Nanobody mutations at a strand and loop surface of an elongation factor-like protein

A glutamate projects from a loop of the target, a translation elongation factor-like protein from Anaerolineaceae. It lies between an asparagine and a proline, with a leucine a little further along, and this loop and the neighboring strands form the site that the nanobody covers.

Target sequence: MEGKKVGEVVHYYDRISVAVIDVRGALKIGDTVHFLGHGSDFQQSISSMQIENEPILQANLGDMIALKTIKPVKRGTTLYVITD

Starting nanobody sequence: QVQLVESGGGLVQAGGSLRLSCAASGFTLSKSVIHWYRQAPGKEREWVAAINWRTGSTHYADSVKGRFTISRDNAKNTVYLQMNSLKPEDTAVYYCNVEPASKRYPFLQYWGQGTQVTVSS

The predicted pose of the binder on its target:
Amino acid sequence: MEGKKVGEVVHYYDRISVAVIDVRGALKIGDTVHFLGHGSDFQQSISSMQIENEPILQANLGDMIALKTIKPVKRGTTLYVITD
Amino acid sequence: QVQLVESGGGLVQAGGSLRLSCAASGFTLSKSVIHWYRQAPGKEREWVAAINWRTGSTHYADSVKGRFTISRDNAKNTVYLQMNSLKPEDTAVYYCNVEPASKRYPFLQYWGQGTQVTVSS
């Protein structure tokens, strides 16, 4: 089930498993997200997001956030929030 | 030294209530997000709720929304989880987790040792 597009991976830090996301739709702690494209096709829950090394609970259009991923992702990978 | 101590767990009948506490020492929570997680035997650890210490903003997992309330007491440097209308599937070890702001250590997290909650039918 495809969800609503909420962003795109713009950078990835391999050593700490952190993706930098250009956020294009609402995303919050507790959401399940789907990373899709560029060889990625997996889902994970979001329990931590940061802006400028400060943890946040919600991200919106225009935010540039960091989050940890359970698998490596490439630049250009799309994020979707899964509803249901 | 940073320490997180959970308390308030126990045995309770379905439909009952418990309040968990997480007392923090060794650092200031002001730019932290504090989470509760839980882990049932043989299951992966599950996120339950979070509070932003500075703003008071809260978020909950769908499975507990409307039944659980996370709150804080600034004077006691303590976070609470009020659990109402408890169900057998809420049975787990509950962990307090603190995610501070840290430029040096991105995504730094501190974990408590956990407190057991058992909900009988």

All structures and binding effects described here are computed, not measured. Residues are numbered sequentially along each chain, without an antibody numbering scheme.

In the starting complex, the target's Glu54 forms a salt bridge with nanobody Arg54 and lies against nanobody Lys31 and Ala101. Nanobody Val33, Ala50, Asn52 and His59 surround target Leu57, while framework Trp47 covers target Ile29 and Gly30. In CDR3, the nanobody's third binding loop, Glu99 hydrogen bonds to target Ser48 and Gln50, and Phe107 rests on a patch that includes target Val18, Ala66, Leu67 and Lys68. This nanobody is the initial working design. All mutations are in the nanobody, and each design is built from and compared with the working design.

The first design carries Lys31Tyr in CDR1, which is predicted to leave binding about the same. The lysine lies against target Glu54, whereas the tyrosine only brushes Glu54 and Pro55, and nanobody Asn52 loses its contact with target Leu57. A positive charge at position 31 therefore seems dispensable despite the acid nearby. Lys31 stays.

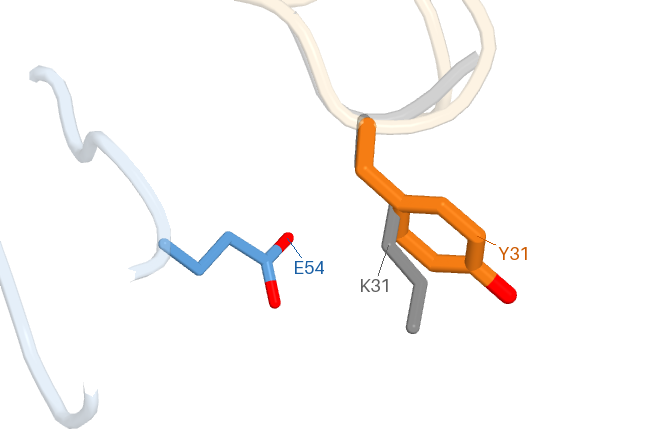
Lys31Tyr beside target Glu54, with the old side chain in gray, the new one in orange and the target in blue. These views use one predicted model apiece and draw its polar contacts as dashes; only those that persist from model to model count as bonds in the text.

With Ser32Gly, Ala50Leu and Glu99Ile together, much of the predicted affinity is lost. Beforehand, Ser32 grazes target Pro55, Ala50 meets target Leu57, and Glu99 bonds to target Ser48 and Gln50. The variant cannot be placed reliably, so its contacts are unknown. An isoleucine side chain cannot form those hydrogen bonds, leucine may crowd position 50, and glycine may loosen CDR1, but these effects cannot be separated. None of the mutations is kept.

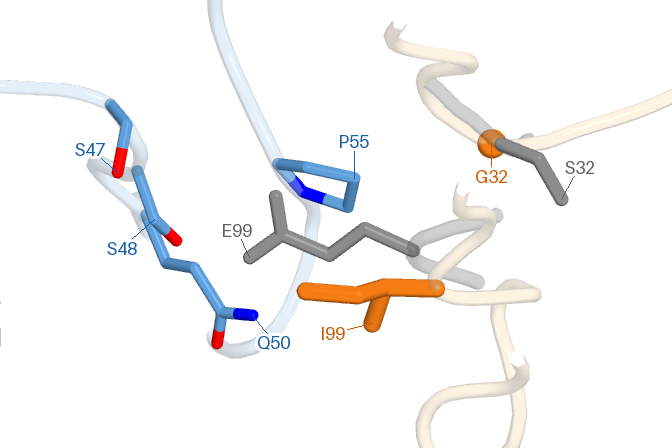
Glu99Ile and Ser32Gly, laid onto the earlier design's pose, with target Ser47, Ser48, Gln50 and Pro55.

The predicted interface for Val33Gly, Arg54His and Lys103His is far worse than that of the working design, which is retained. Val33 originally covers target Pro55 and Leu57, Arg54 pairs with target Glu54, and Lys103 just reaches target Asn53. No dependable binding arrangement emerges for the variant. Losing a nonpolar contact and a full positive charge at once is a plausible cause, since glycine has no side chain and histidine is short and mostly neutral.

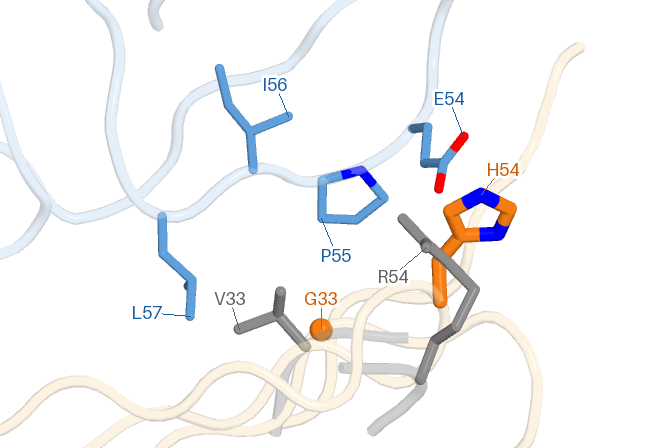
Val33Gly and Arg54His with target Glu54, Pro55, Ile56 and Leu57.

Swapped into the working design, Asn52Arg, Ser57Asn and Ala101Tyr boost predicted binding. Arg52 in CDR2 keeps the asparagine's contact with target Leu57 and adds a salt bridge to target Glu54. Tyr101 extends the alanine's contact with Glu54 to target Asn53, while nanobody position 57 remains at the fringe of target Leu57. Nanobody Ser102 loses its backbone hydrogen bond to Asn53. The added charge pairing and broader aromatic surface probably outweigh that loss, although no single mutation can be credited. All three enter the working design.

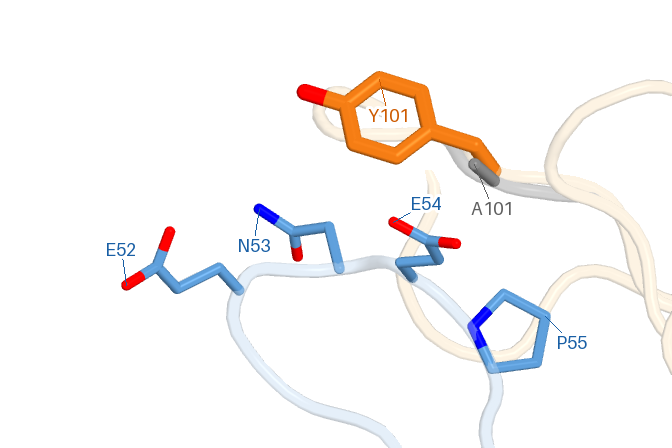
Ala101Tyr with target Glu52, Asn53, Glu54 and Pro55.

As a result of Lys103Arg in CDR3, predicted affinity is essentially neither gained nor lost. Both side chains make only glancing contact with target Asn53, so exchanging one long, positive residue for another appears to offer the target nothing new. Lys103 is retained.

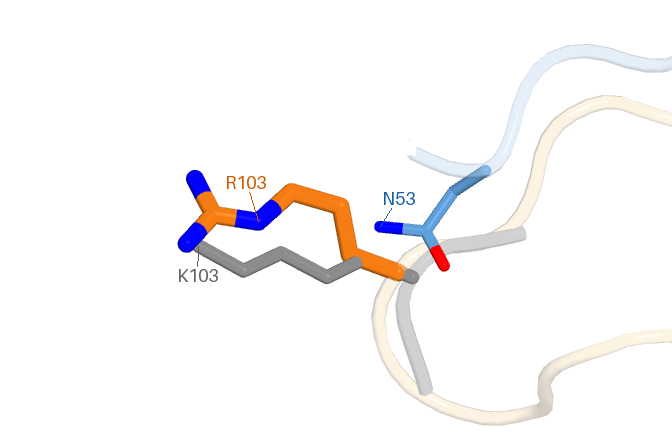
Lys103Arg beside target Asn53.

The modelled interface for Ala50Ser in CDR2 is likely better than that of the working design. In this background the alanine only skims target Leu57, and the serine settles against it. The hydroxyl may fill a small space, as it shows no hydrogen bond to the target. Nanobody Glu99 meanwhile loses its bond to target Gln50, which suggests that this bond is not essential. Ser50 is carried forward.

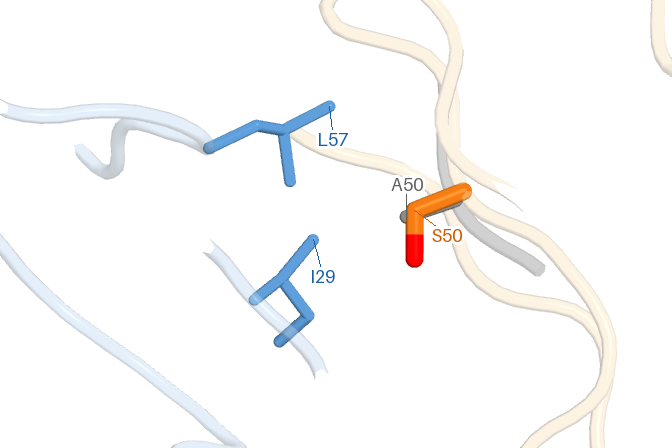
Ala50Ser with target Ile29 and Leu57.

Introducing Arg52Asn, Tyr101Ala and Ser102Gly impairs predicted binding. Asn52 still contacts target Leu57 but lacks the salt bridge to target Glu54, and Ala101 keeps its contact with Glu54 but no longer covers target Asn53. Gly102 restores the backbone hydrogen bond to Asn53, and nanobody Lys103 moves against the same residue, apparently without compensating. The result supports the value of Arg52, Tyr101 or both, though the glycine may have a cost of its own. The working design is unchanged.

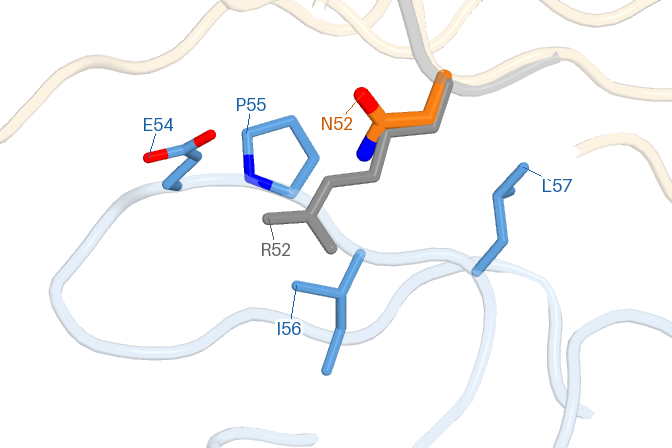
Arg52Asn with target Glu54, Pro55, Ile56 and Leu57.

The combination of Lys31Asn, Lys103Thr and Pro106Tyr causes a large loss of expected affinity and is not kept. In the working design Lys31 lies against target Glu54, Lys103 grazes target Asn53, and Pro106 grazes target Gln50 and Asn53. The variant's position on the target is uncertain, and these modest contacts do not explain so large an effect. One possibility is that the rigid proline shapes CDR3 and positions its neighbor Phe107.

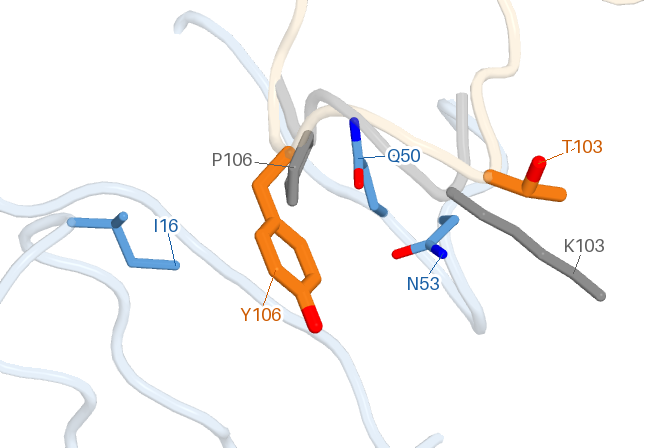
Pro106Tyr and Lys103Thr with target Ile16, Gln50 and Asn53.

For Glu99Ser, the computed interface is far worse than that of the working design. Serine preserves the contact with target Pro55 but loses the hydrogen bond to target Ser48, and nanobody Phe107 comes away from target Met49. Although serine is polar, it is probably too short to span the distance that glutamate covers. Glu99 stays.

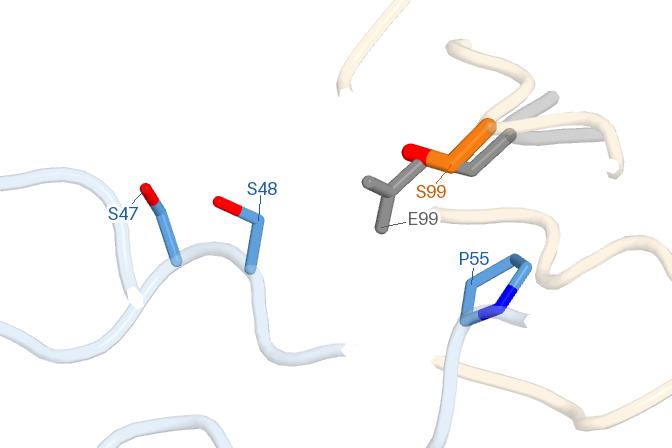
Glu99Ser with target Ser47, Ser48 and Pro55.

Placed at the same position, Glu99Leu severely impairs predicted binding. Leucine lies against target Ser48 and Pro55, but its side chain cannot hydrogen bond. Nanobody His35 gains a bond to the backbone of target Ser47, while Phe107 again loses contact with target Met49. Reaching Ser48 thus seems insufficient without a polar group to engage it, and the mutation is dropped.

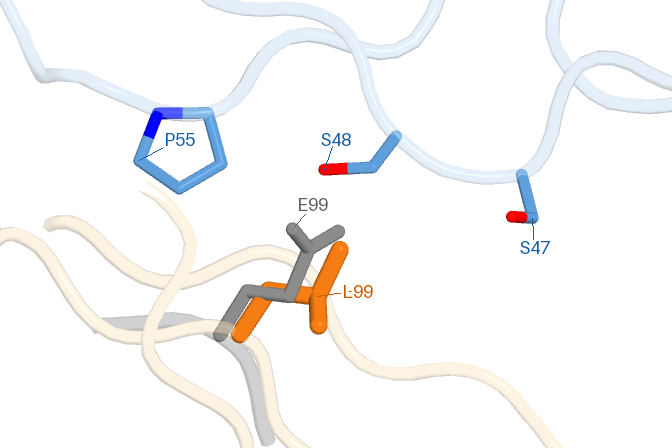
Glu99Leu with target Ser47, Ser48 and Pro55.

As a result of Ser50Asn, predicted affinity falls steeply. The serine fits against target Leu57, whereas the asparagine variant yields no trustworthy complex. Since alanine is accommodated here and serine is favored, the likely problem is that the larger amide does not fit beside the leucine. Ser50 remains.

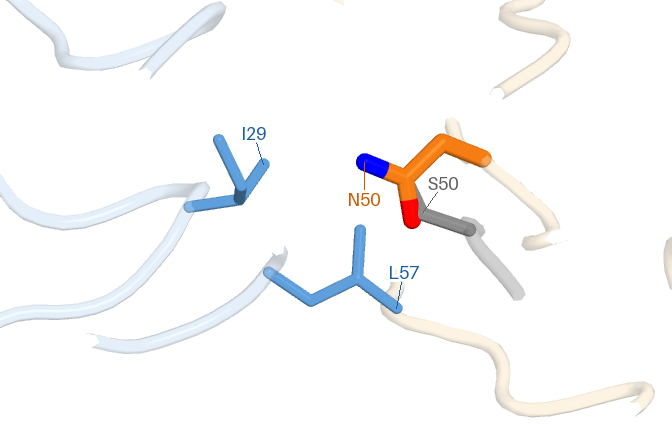
Ser50Asn with target Ile29 and Leu57.

The predicted interface for His35Tyr in CDR1 is likely worse than that of the working design. Histidine lightly touches target Ser47 and Leu57, and tyrosine makes similarly faint contacts with target Ile29, Ser47 and Ser48. Nanobody Glu99 regains its bond to target Gln50, but nanobody Val33 loses contact with target Ile56. The larger ring may shift the nanobody without finding a close fit of its own. His35 is kept.

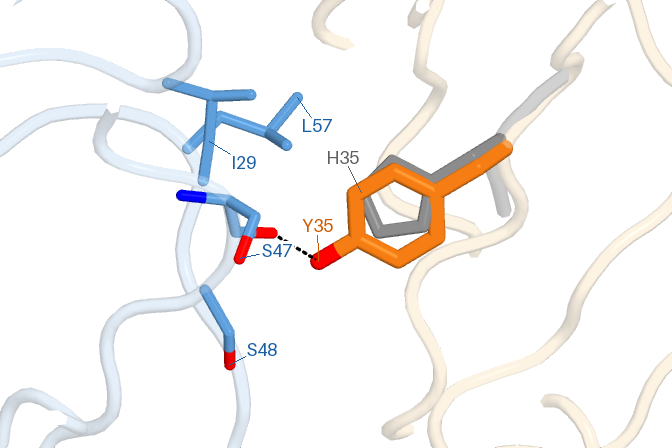
His35Tyr with target Ile29, Ser47, Ser48 and Leu57.

In the working design, Glu99Gly greatly weakens modelled binding and is not adopted. It removes the side chain that bonds to target Ser48 and rests on target Pro55, and the variant has no well-defined placement. Added backbone flexibility may contribute, but what glycine shares with serine and leucine at this position is the absence of a long, polar side chain.

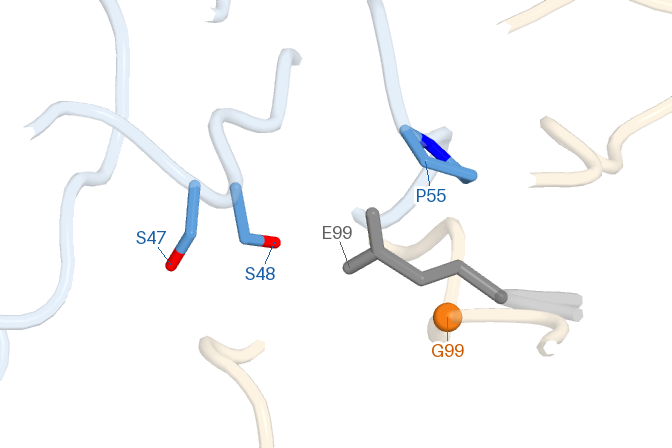
Glu99Gly, laid onto the earlier design's pose, with target Ser47, Ser48 and Pro55.

With Val33Trp, Arg54Trp and Ser102Asn, a large part of the expected affinity is lost. Val33 sits against target Pro55, Ile56 and Leu57, Arg54 pairs with target Glu54, and Ser102 brushes target Asn53. The new contacts cannot be assigned with confidence. Tryptophan may be too bulky for the valine's place and cannot replace the arginine's charge, though neither effect is isolated. The working design stands.

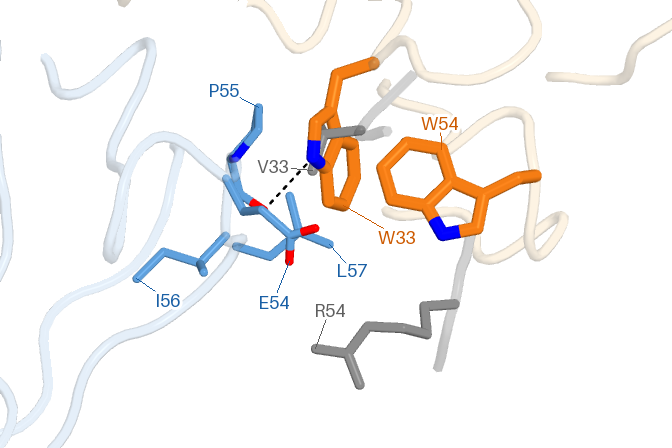
Val33Trp and Arg54Trp with target Glu54, Pro55, Ile56 and Leu57.

The design carrying Lys31Leu, Pro100Tyr and Phe107Ser has a far worse predicted interface and no reliable orientation on the target. Before mutation, Lys31 meets target Glu54, Pro100 skims target Asn53 and Pro55, and Phe107 spans target Val18, Ser48, Met49, Gln50, Ala66, Leu67 and Lys68. Serine is unlikely to cover that surface, and replacing the proline may also reshape CDR3. These mutations are discarded.

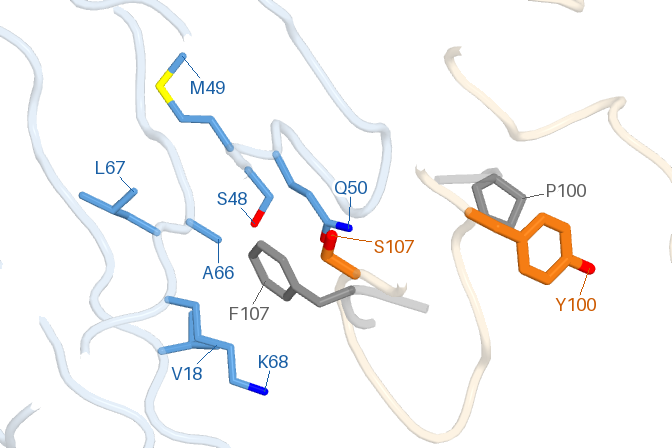
Phe107Ser and Pro100Tyr with target Val18, Ser48, Met49, Gln50, Ala66, Leu67 and Lys68.

Swapped in together, Asn57Tyr, Ser102Asn and Phe107Val sharply impair predicted binding and leave the complex poorly defined. Asn57 and Ser102 have only marginal contacts, with target Leu57 and Asn53 respectively, so the loss of the broad Phe107 contact is the most plausible cause. Valine is nonpolar but may be too small to replace the ring. The accompanying mutations could also contribute, and none is carried forward.

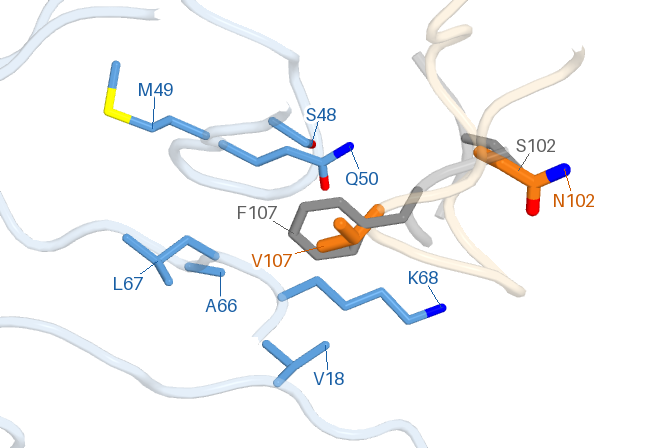
Phe107Val and Ser102Asn with target Val18, Ser48, Met49, Gln50, Ala66, Leu67 and Lys68.

Lys103Ser brings no clear gain or loss in predicted affinity. Serine, like lysine, only grazes target Asn53. Together with the arginine result, this suggests that neither length nor positive charge matters much at this peripheral position. The working design keeps Lys103.

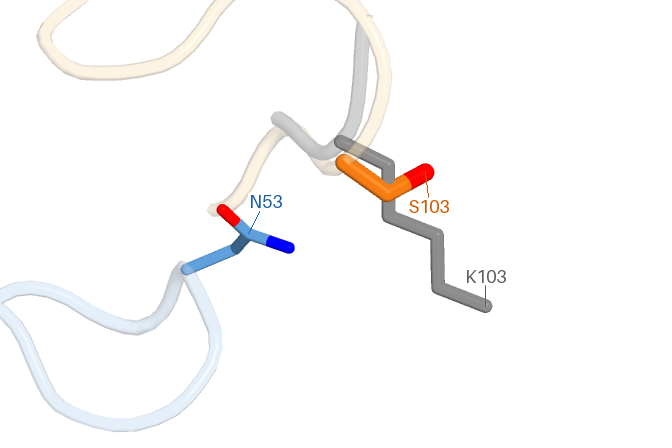
Lys103Ser beside target Asn53.

The best design overall carries Ala50Ser, Asn52Arg, Ser57Asn and Ala101Tyr. It is predicted to bind better than the starting nanobody, and its interface is modelled with moderate confidence.

Final nanobody sequence: QVQLVESGGGLVQAGGSLRLSCAASGFTLSKSVIHWYRQAPGKEREWVASIRWRTGNTHYADSVKGRFTISRDNAKNTVYLQMNSLKPEDTAVYYCNVEPYSKRYPFLQYWGQGTQVTVSS

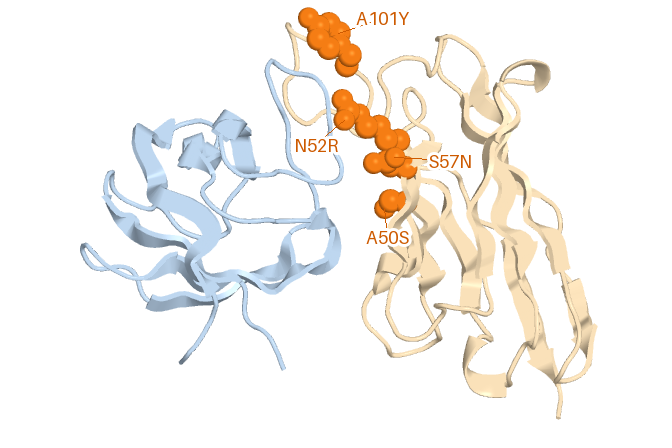
The final complex, with the target in pale blue, the nanobody in pale orange and the side chains that differ from the start as orange spheres.

The predictions favor a binder that meets target Glu54 with positive charge and fits closely around target Pro55, Ile56 and Leu57. Nanobody Arg52 and Arg54 supply the charge, and Tyr101 lays an aromatic ring against target Asn53 and Glu54. Compact, nonpolar Val33 and small Ser50 provide the close fit, with Trp47 and His59, neither of them varied, covering the adjacent strand. In CDR3, the predictions favor glutamate at position 99 to hydrogen bond with target Ser48, and a large aromatic residue at 107 over the patch around target Val18 and Ala66. The preferences at nanobody positions 50 and 99 rest on single mutations, whereas those at 33, 52, 54, 101 and 107 are inferred from combined mutations and contacts.

The same predictions argue against a short or nonpolar residue at nanobody position 99, a side chain larger than serine at 50, and tyrosine at 35. Less directly, they disfavor large size changes at 33, small residues at 107 and replacement of the CDR3 prolines. Positions 31 and 103 tolerate the single mutations tried, with no expected gain in binding.